Mutating an antibody Fv against a bacterial pyrophosphokinase

This site asks a binder to cover nonpolar methionine, isoleucine and valine side chains that lie among arginines, glutamines and an aspartate. Burying the first kind is favorable, while taking water away from the second has a cost that new interactions must repay. The target is 2-amino-4-hydroxy-6-hydroxymethyldihydropteridine pyrophosphokinase from Bacteroides graminisolvens.

Target sequence: MNTCIICLGSNDGREQNLQLARERLTEIYPSVRFSEAYLTAAEGLQNPSPFLNQVAVVHTRQTAHEVRATLKELEREAGRLPAHKQLEVIKLDADLLQFNDRVLKPADMQRSYVQRGMAQVMTNE

Starting Fv: VH: QVQLQESGPGLVKPSQTLSLTCSFSGFTLPPGFFADGWIRQPSGKGLEWLAYITLIDIIFYNPSLKSRLTISKDTSKNQVSLKITSVTAADTAVYFCARMTVNGIKYWGQGTLVTVSS VL: DIQMTQSTSSLSASVGDRVTITCRASQRIGYYLAWYQQKPGKAVKLLIYYADNLASGVPSRFSGSGSGTDYTLTISSLQQEDFATYFCQQLNLKPSTFGQGTKLEIK

This is the structural model for those sequences.
């Protein structure tokens, strides 16, 4: 079973879209664990809407490529449309940050809300 | 090549403070999530987590020992230190520093024996 | 706290034997189990993580299995260098806890 660290983020319909993501990930990956959600300021965007972020850890026999494909479909199910890019509307981002020992997005892994989320889900309370 | 090196006193008298330092070297890639800390093994007994600290200073102490433990890190020296106050003979053990990753404790030091004796 | 029990404290075997070492948790741990190899004077080695994943650089003769509360480390053909103490660890709930160890000795 491969260990995957996933970060979910949304700045539009934040609670609703993270709830959708949690429900879908639980259906696809029954072993999934979620951190608490963290509200953070937008970075590098003209849209000042804050993000709600949540870490997920899954265990799966899927490859990294297959996991990324699953996450892409999840973003589409949340209603991500091409016009949203110009408006800087993020209904759902679902990013694979790390796959086993391979860190795919090092800058994202170092963000405080990712590190806090991982500390929560490494050992459940 | 990743190396973890413990440094400790060898012998400590009862009621004194036991101080340990771990030096980390050989990490060449951006790390994922990790927590650095200390595990001990008393003679003829099992392993016991004492404390760990994350990149952003989230600390866990073993609840049974929490009142006597202090973990700290010095990022500029790549060091993690542990203090145990008011030691007794029950604190005699081999002390290991360790780095826990998402997949368990991937990196261990060789251990340093600390004996608490009059 | 979750107690981890290795029912056998010492096991004798010969080179070439198939060896199994068992570990039982006091409650379900959801595959959050690791196996370690400890030899005197050497750094402990991670062998298996998440119950059945072989750690990098570990020989393929080592395998892990189990679910719920019962987990097993298997060495399919014991080698001279495999005589060591083996520990399980649960990583499901804080505090993370270890089994007391199983010493594997030459017969």
């Amino acid at each position: 079973m491969n260990t995957c660290i996933i970060c979910l983020g949304s700045n539009d319909g934040r609670e609703q879209n993270l709830q959708l993501a949690r429900e879908r990930l639980t259906e696809i990956y029954p072993s999934v664990r979620f951190s608490e959600a963290y509200l953070t300021a937008a970075e590098g965007l003209q849209n000042p809407s804050p993000f709600l972020n949540q870490v997920a850890v899954v265990h799966t026999r899927q490859t990294a490529h297959e996991v990324r494909a699953t996450l892409k479909e999840l973003e589409r199910e949340a209603g991500r449309l091409p016009a949203h890019k110009q408006l800087e509307v993020i209904k759902l981002d679902a990013d694979l940050l790390q796959f086993n020992d391979r860190v795919l997005k090092p800058a994202d892994m170092q963000r405080s809300y990712v590190q806090r989320g991982m500390a929560q889900v490494m050992t459940n309370e | 090549q990743v190396q973890l090196q413990e440094s400790g006193p060898g012998l400590v008298k009862p009621s004194q403070t036991l101080s340990l330092t771990c030096s980390f070297s050989g990490f060449t890639l951006p790390p994922g999530f990790f927590a650095d800390g200390w595990i001990r093994q008393p003679s003829g007994k099992g392993l016991e987590w004492l404390a760990y600290i994350t990149l952003i200073d989230i600390i866990f102490y073993n609840p049974s020992l929490k009142s006597r433990l202090t973990i700290s890190k010095d990022t500029s020296k790549n060091q993690v230190s542990l203090k145990i106050t008011s030691v007794t003979a029950a604190d005699t053990a081999v002390y290991f520093c360790a780095r826990m990753t998402v997949n368990g404790i991937k990196y261990w030091g060789q251990g340093t024996l600390v004996t608490v004796s009059s | 706290d979750i107690q981890m029990t290795q029912s056998t404290s010492s096991l004798s075997a010969s080179v070439g034997d198939r060896v199994t070492i068992t570990c039982r948790a006091s409650q379900r741990i959801g595959y959050y189990l690791a196996w370690y190899q400890q030899k005197p004077g050497k750094a402990v080695k991670l062998l298996i993580y998440y119950a059945d994943n072989l750690a990098s650089g570990v020989p393929s003769r080592f395998s892990g299995s189990g679910s719920g509360t019962d987990y097993t480390l298997t060495i399919s053909s014991l080698q001279q260098e495999d005589f060591a103490t083996y520990f399980c660890q649960q990583l499901n709930l804080k505090p993370s806890t270890f089994g007391q160890g199983t010493k594997l000795e030459i017969k």

All structures and binding outcomes here are computed, not measured. Binder residues carry the prefix VH or VL, and the rest belong to the target. Numbering is sequential along each chain and follows no antibody scheme. The parent sequence is the best design so far.

1. Would VH L55R bind better or worse than the parent sequence? Neither; it is predicted to bind about as well, and the parent stays. In CDR-H2, leucine and arginine both rest against the target's helical Gln115, with small contact shifts elsewhere. The arginine's hydrocarbon stem probably stands in for leucine.

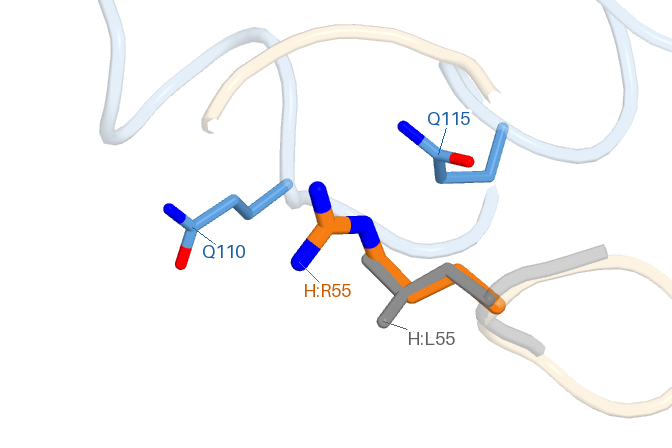
VH L55R beside Gln110 and Gln115, with the old side chain gray, the new one orange and target residues blue. The close-ups each come from a single predicted structure, whose polar contacts are dashed; only those that persist from model to model count as bonds in the text.

2. Is VL Y32F predicted to be the better binder? No, it is predicted worse. The CDR-L1 tyrosine lies against Arg33 and His59 and hydrogen-bonds to both. Phenylalanine lacks the hydroxyl, so losing those bonds is a likely cause, although the variant cannot be placed reliably on the target.

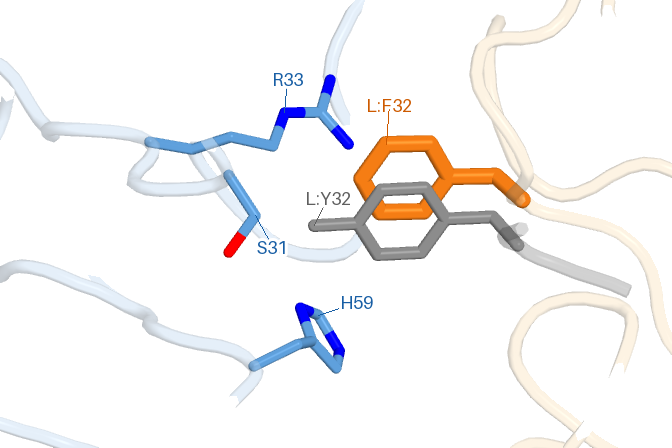
VL Y32F with target Ser31, Arg33 and His59.

3. How should VL N53F rank against the parent sequence? Far below it in predicted binding. This CDR-L2 asparagine touches Met1 and hydrogen-bonds to its backbone. A phenyl ring cannot make that bond and may be too bulky here, but there is no dependable model of the complex to check.

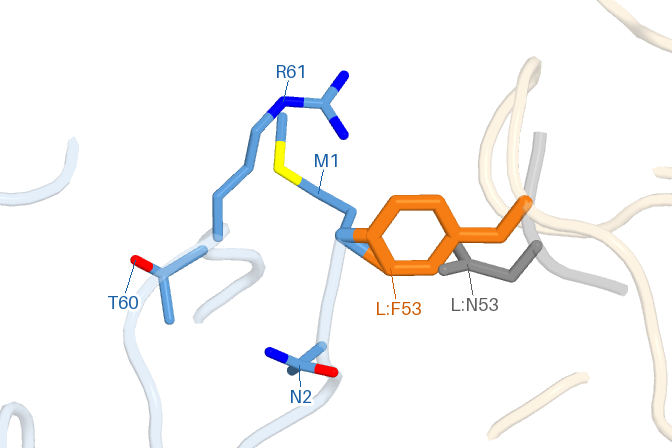
VL N53F with target Met1, Asn2, Thr60 and Arg61.

4. Would VH N103L be a gain or a loss for binding? A predicted gain, and it joins the parent sequence. The CDR-H3 asparagine hydrogen-bonds to Thr3, whereas leucine fits against Thr3, Asn100 and Asp101. VH Leu55 also reaches Gln110. The broader packing apparently outweighs the loss of that bond and of some other contacts, including the salt bridge from VH Lys106 to Asp101.

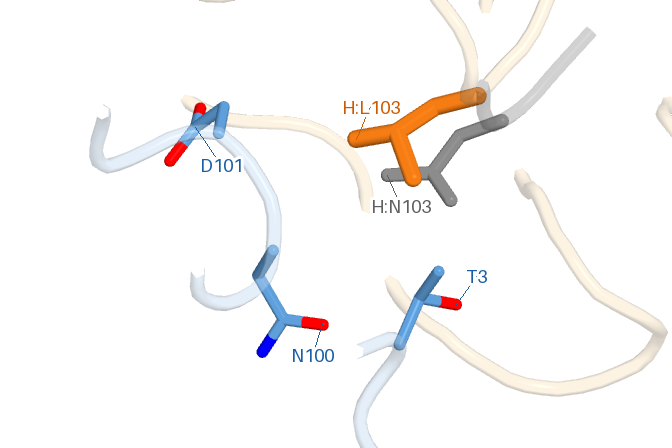
VH N103L with target Thr3, Asn100 and Asp101.

5. Would VL N92D bind better or worse than the parent sequence? Worse, by prediction. In CDR-L3, aspartate turns a hydrogen bond with Arg33 into a salt bridge and keeps the backbone bond to Asn124. These contacts do not explain the loss; perhaps dehydrating the carboxylate costs more than the charge pair returns.

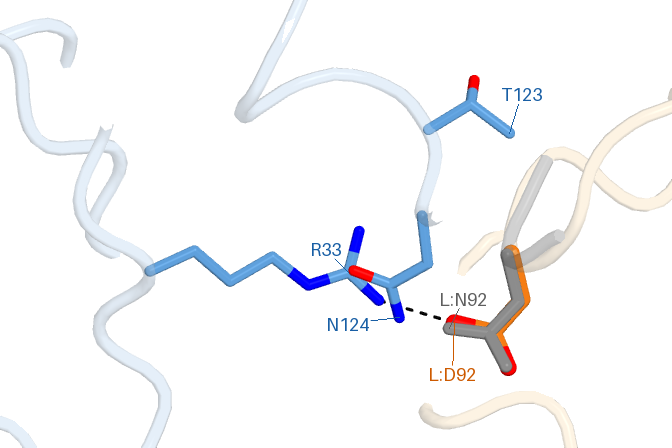
VL N92D with target Arg33, Thr123 and Asn124.

6. Is VH P31S expected to improve on the parent sequence? No, it is expected to bind worse. The CDR-H1 proline sits against Val103 in a target loop, which serine only grazes. A small polar side chain is plausibly a poorer partner for valine.

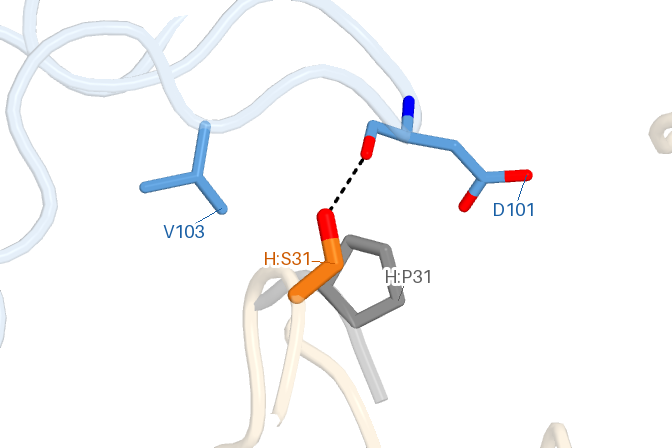
VH P31S with target Asp101 and Val103.

7. Where should VH L55N rank against the parent sequence? Below it in modelled binding. Asparagine replaces leucine's packing against Gln110 and Gln115 with hydrogen bonds to both. VH Phe33 takes over Met118 and Ala119 from VH Phe34 and meets Met122, while VH Ile56 leaves Ser112. The short amide's bonds may not repay the packing it gives up.

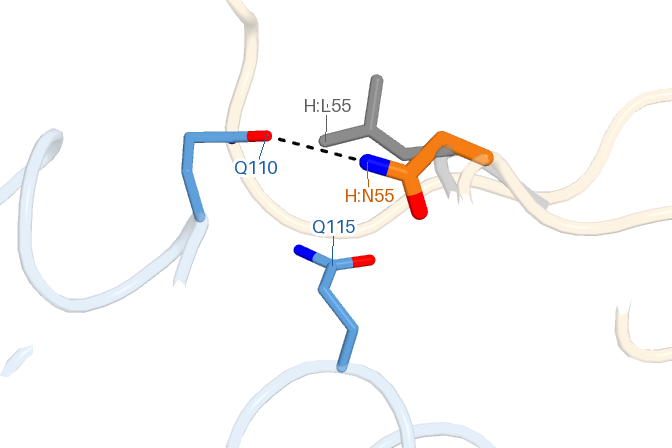
VH L55N with target Gln110 and Gln115.

8. Would VH P31A be a gain or a loss? A loss in computed binding. Alanine keeps the Val103 contact, though the backbone bond between VL Lys94 and Asn124 disappears. Since serine and alanine both fall short, proline may matter for its hold on loop shape as well as for its contact.

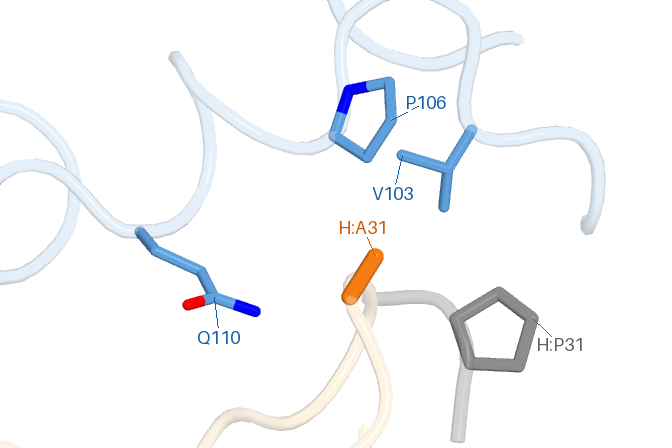
VH P31A with target Val103, Pro106 and Gln110, the old binder superimposed on the new pose.

9. Would VH L103P bind better or worse than the parent sequence? About the same, by prediction, so leucine stays. Proline gives up Thr3, Asn100 and Asp101 to lean on Met122. Among other shifts, the VH Pro31 backbone gains a hydrogen bond to Gln110. One set of contacts seems to compensate for the other.

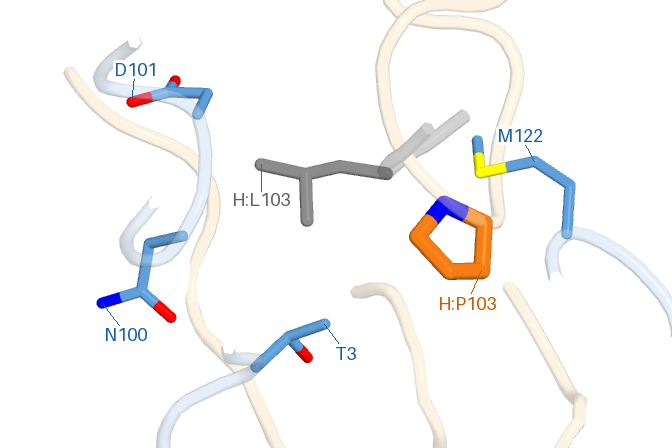
VH L103P with target Thr3, Asn100, Asp101 and Met122.

10. Is VH L103G predicted to be the better binder? No, it is predicted far worse, and its placement is uncertain. Glycine has no side chain to replace leucine's against Thr3, Asn100 and Asp101, and it may loosen the loop. Given that proline is tolerated, the position appears to favor nonpolar bulk of more than one shape.

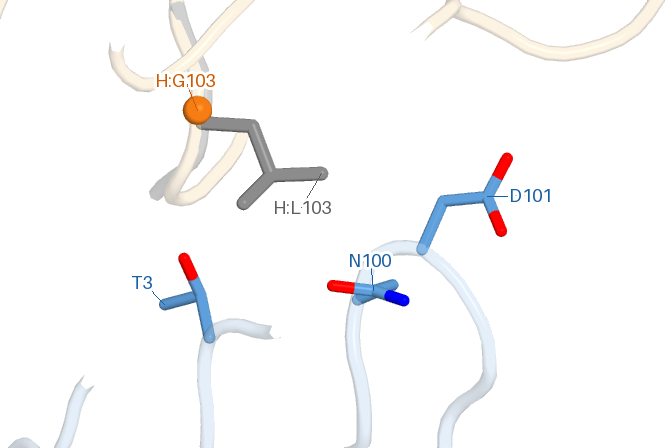
VH L103G with target Thr3, Asn100 and Asp101.

11. How should VH I58T rank against the parent sequence? Far below it in predicted binding. The CDR-H2 isoleucine lies against Arg116, whose long side chain offers hydrocarbon surface as well as charge. Smaller, more polar threonine presumably covers it poorly, though no trustworthy bound structure emerges.

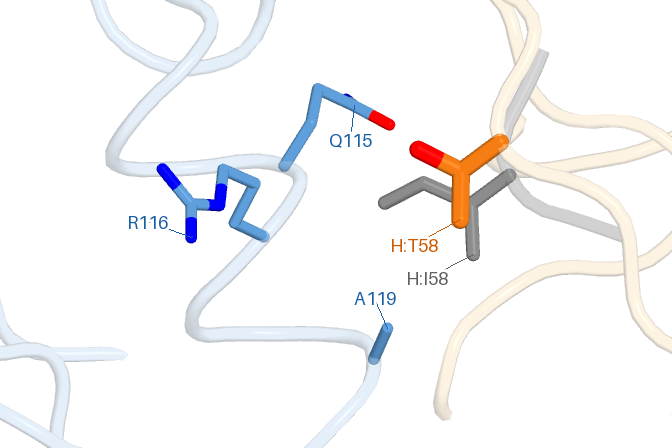
VH I58T with target Gln115, Arg116 and Ala119.

12. Would VH F33N be a gain or a loss for binding? A large predicted loss, with no clear binding arrangement. In the parent, this CDR-H1 phenylalanine only brushes Gln115, which does not explain the effect. Its ring reaches Met118 and Ala119 in other variants, so it may cover that nonpolar patch or support the neighboring loops.

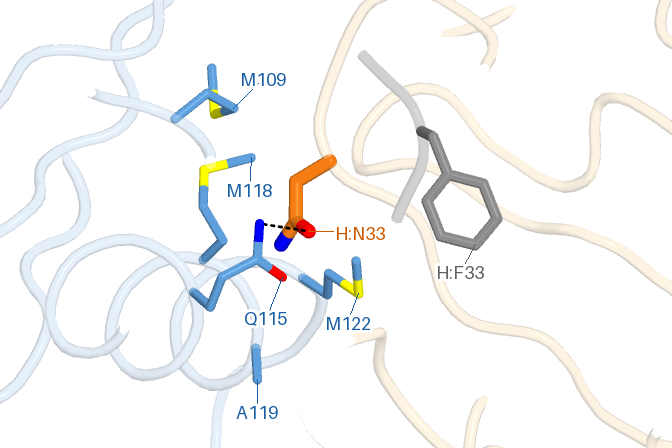
VH F33N with target Met109, Gln115, Met118, Ala119 and Met122.

13. Would VH L55Q bind better or worse than the parent sequence? Far better, by prediction, and the mutation is carried forward. Leucine simply touches Gln110 and Gln115, whereas glutamine both packs against Gln115 and hydrogen-bonds to it. The backbones of VH Pro31 and VH Gly32 gain bonds to Gln110, and VH Phe33 settles against Gln115, although VH Phe34 and VH Ile56 lose contacts. Being one methylene longer than asparagine, glutamine may succeed by combining packing and bonding, where leucine, arginine and asparagine each supply only one.

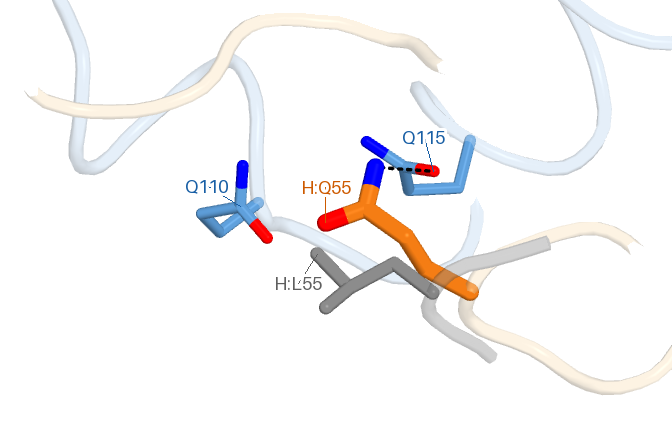
VH L55Q with target Gln110 and Gln115.

14. Is VL Y31I predicted to be the better binder? No, it is predicted far worse. The CDR-L1 tyrosine has no persistent target contact, and isoleucine adds one with His59. However, VH Gly32 loses its bond to Gln110, VH Phe33 leaves Gln115, and VH Val102 leaves Met118. The local change may shift how the whole Fv sits.

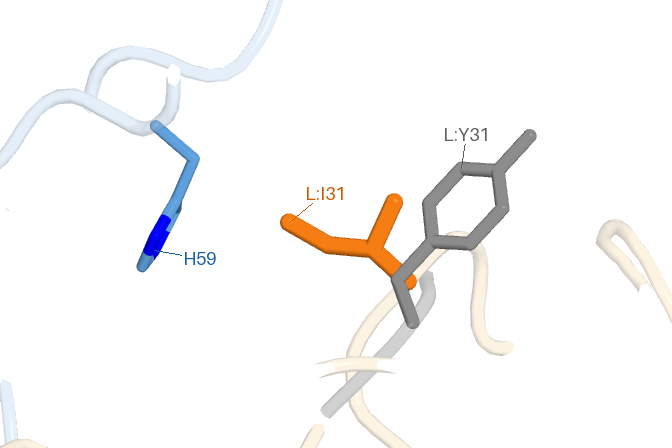
VL Y31I with target His59.

The best design overall carries VH L55Q/N103L and is predicted to bind far better than the start, with a confidently modelled interface.

Final Fv: VH: QVQLQESGPGLVKPSQTLSLTCSFSGFTLPPGFFADGWIRQPSGKGLEWLAYITQIDIIFYNPSLKSRLTISKDTSKNQVSLKITSVTAADTAVYFCARMTVLGIKYWGQGTLVTVSS VL: DIQMTQSTSSLSASVGDRVTITCRASQRIGYYLAWYQQKPGKAVKLLIYYADNLASGVPSRFSGSGSGTDYTLTISSLQQEDFATYFCQQLNLKPSTFGQGTKLEIK

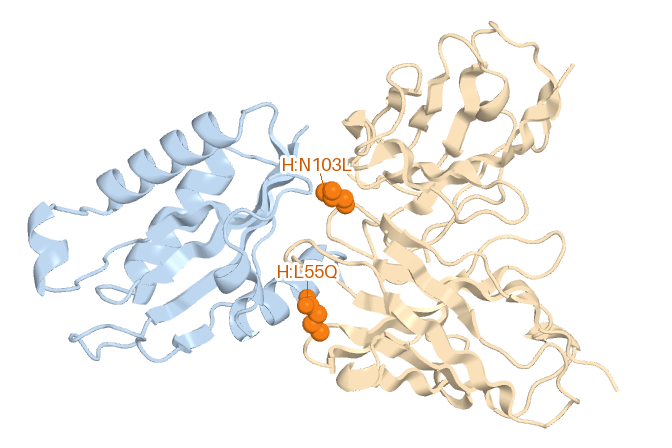
The final complex, with the target pale blue, the binder pale orange and the VH L55Q/N103L side chains as orange spheres.

Along the target's helical surface, the predictions favor VH Gln55 to pack and bond with Gln115, nonpolar VH Ile58 against Arg116 and Ala119, and aromatic VH Phe33 over Gln115, Met118, Ala119 and Met122. They also favor rigid VH Pro31, whose backbone bonds to Gln110, and leucine or proline at VH position 103. On the VL side, they prefer neutral hydrogen-bonding groups: VL Tyr32 for Arg33 and His59, VL Asn53 for the Met1 backbone, and VL Asn92 for Arg33.

The predictions argue against removing those polar groups, shrinking the nonpolar side chains, or using the shorter amide at VH position 55. They also disfavor aspartate in place of VL Asn92 and isoleucine in place of VL Tyr31, even though one adds a salt bridge and the other a new contact.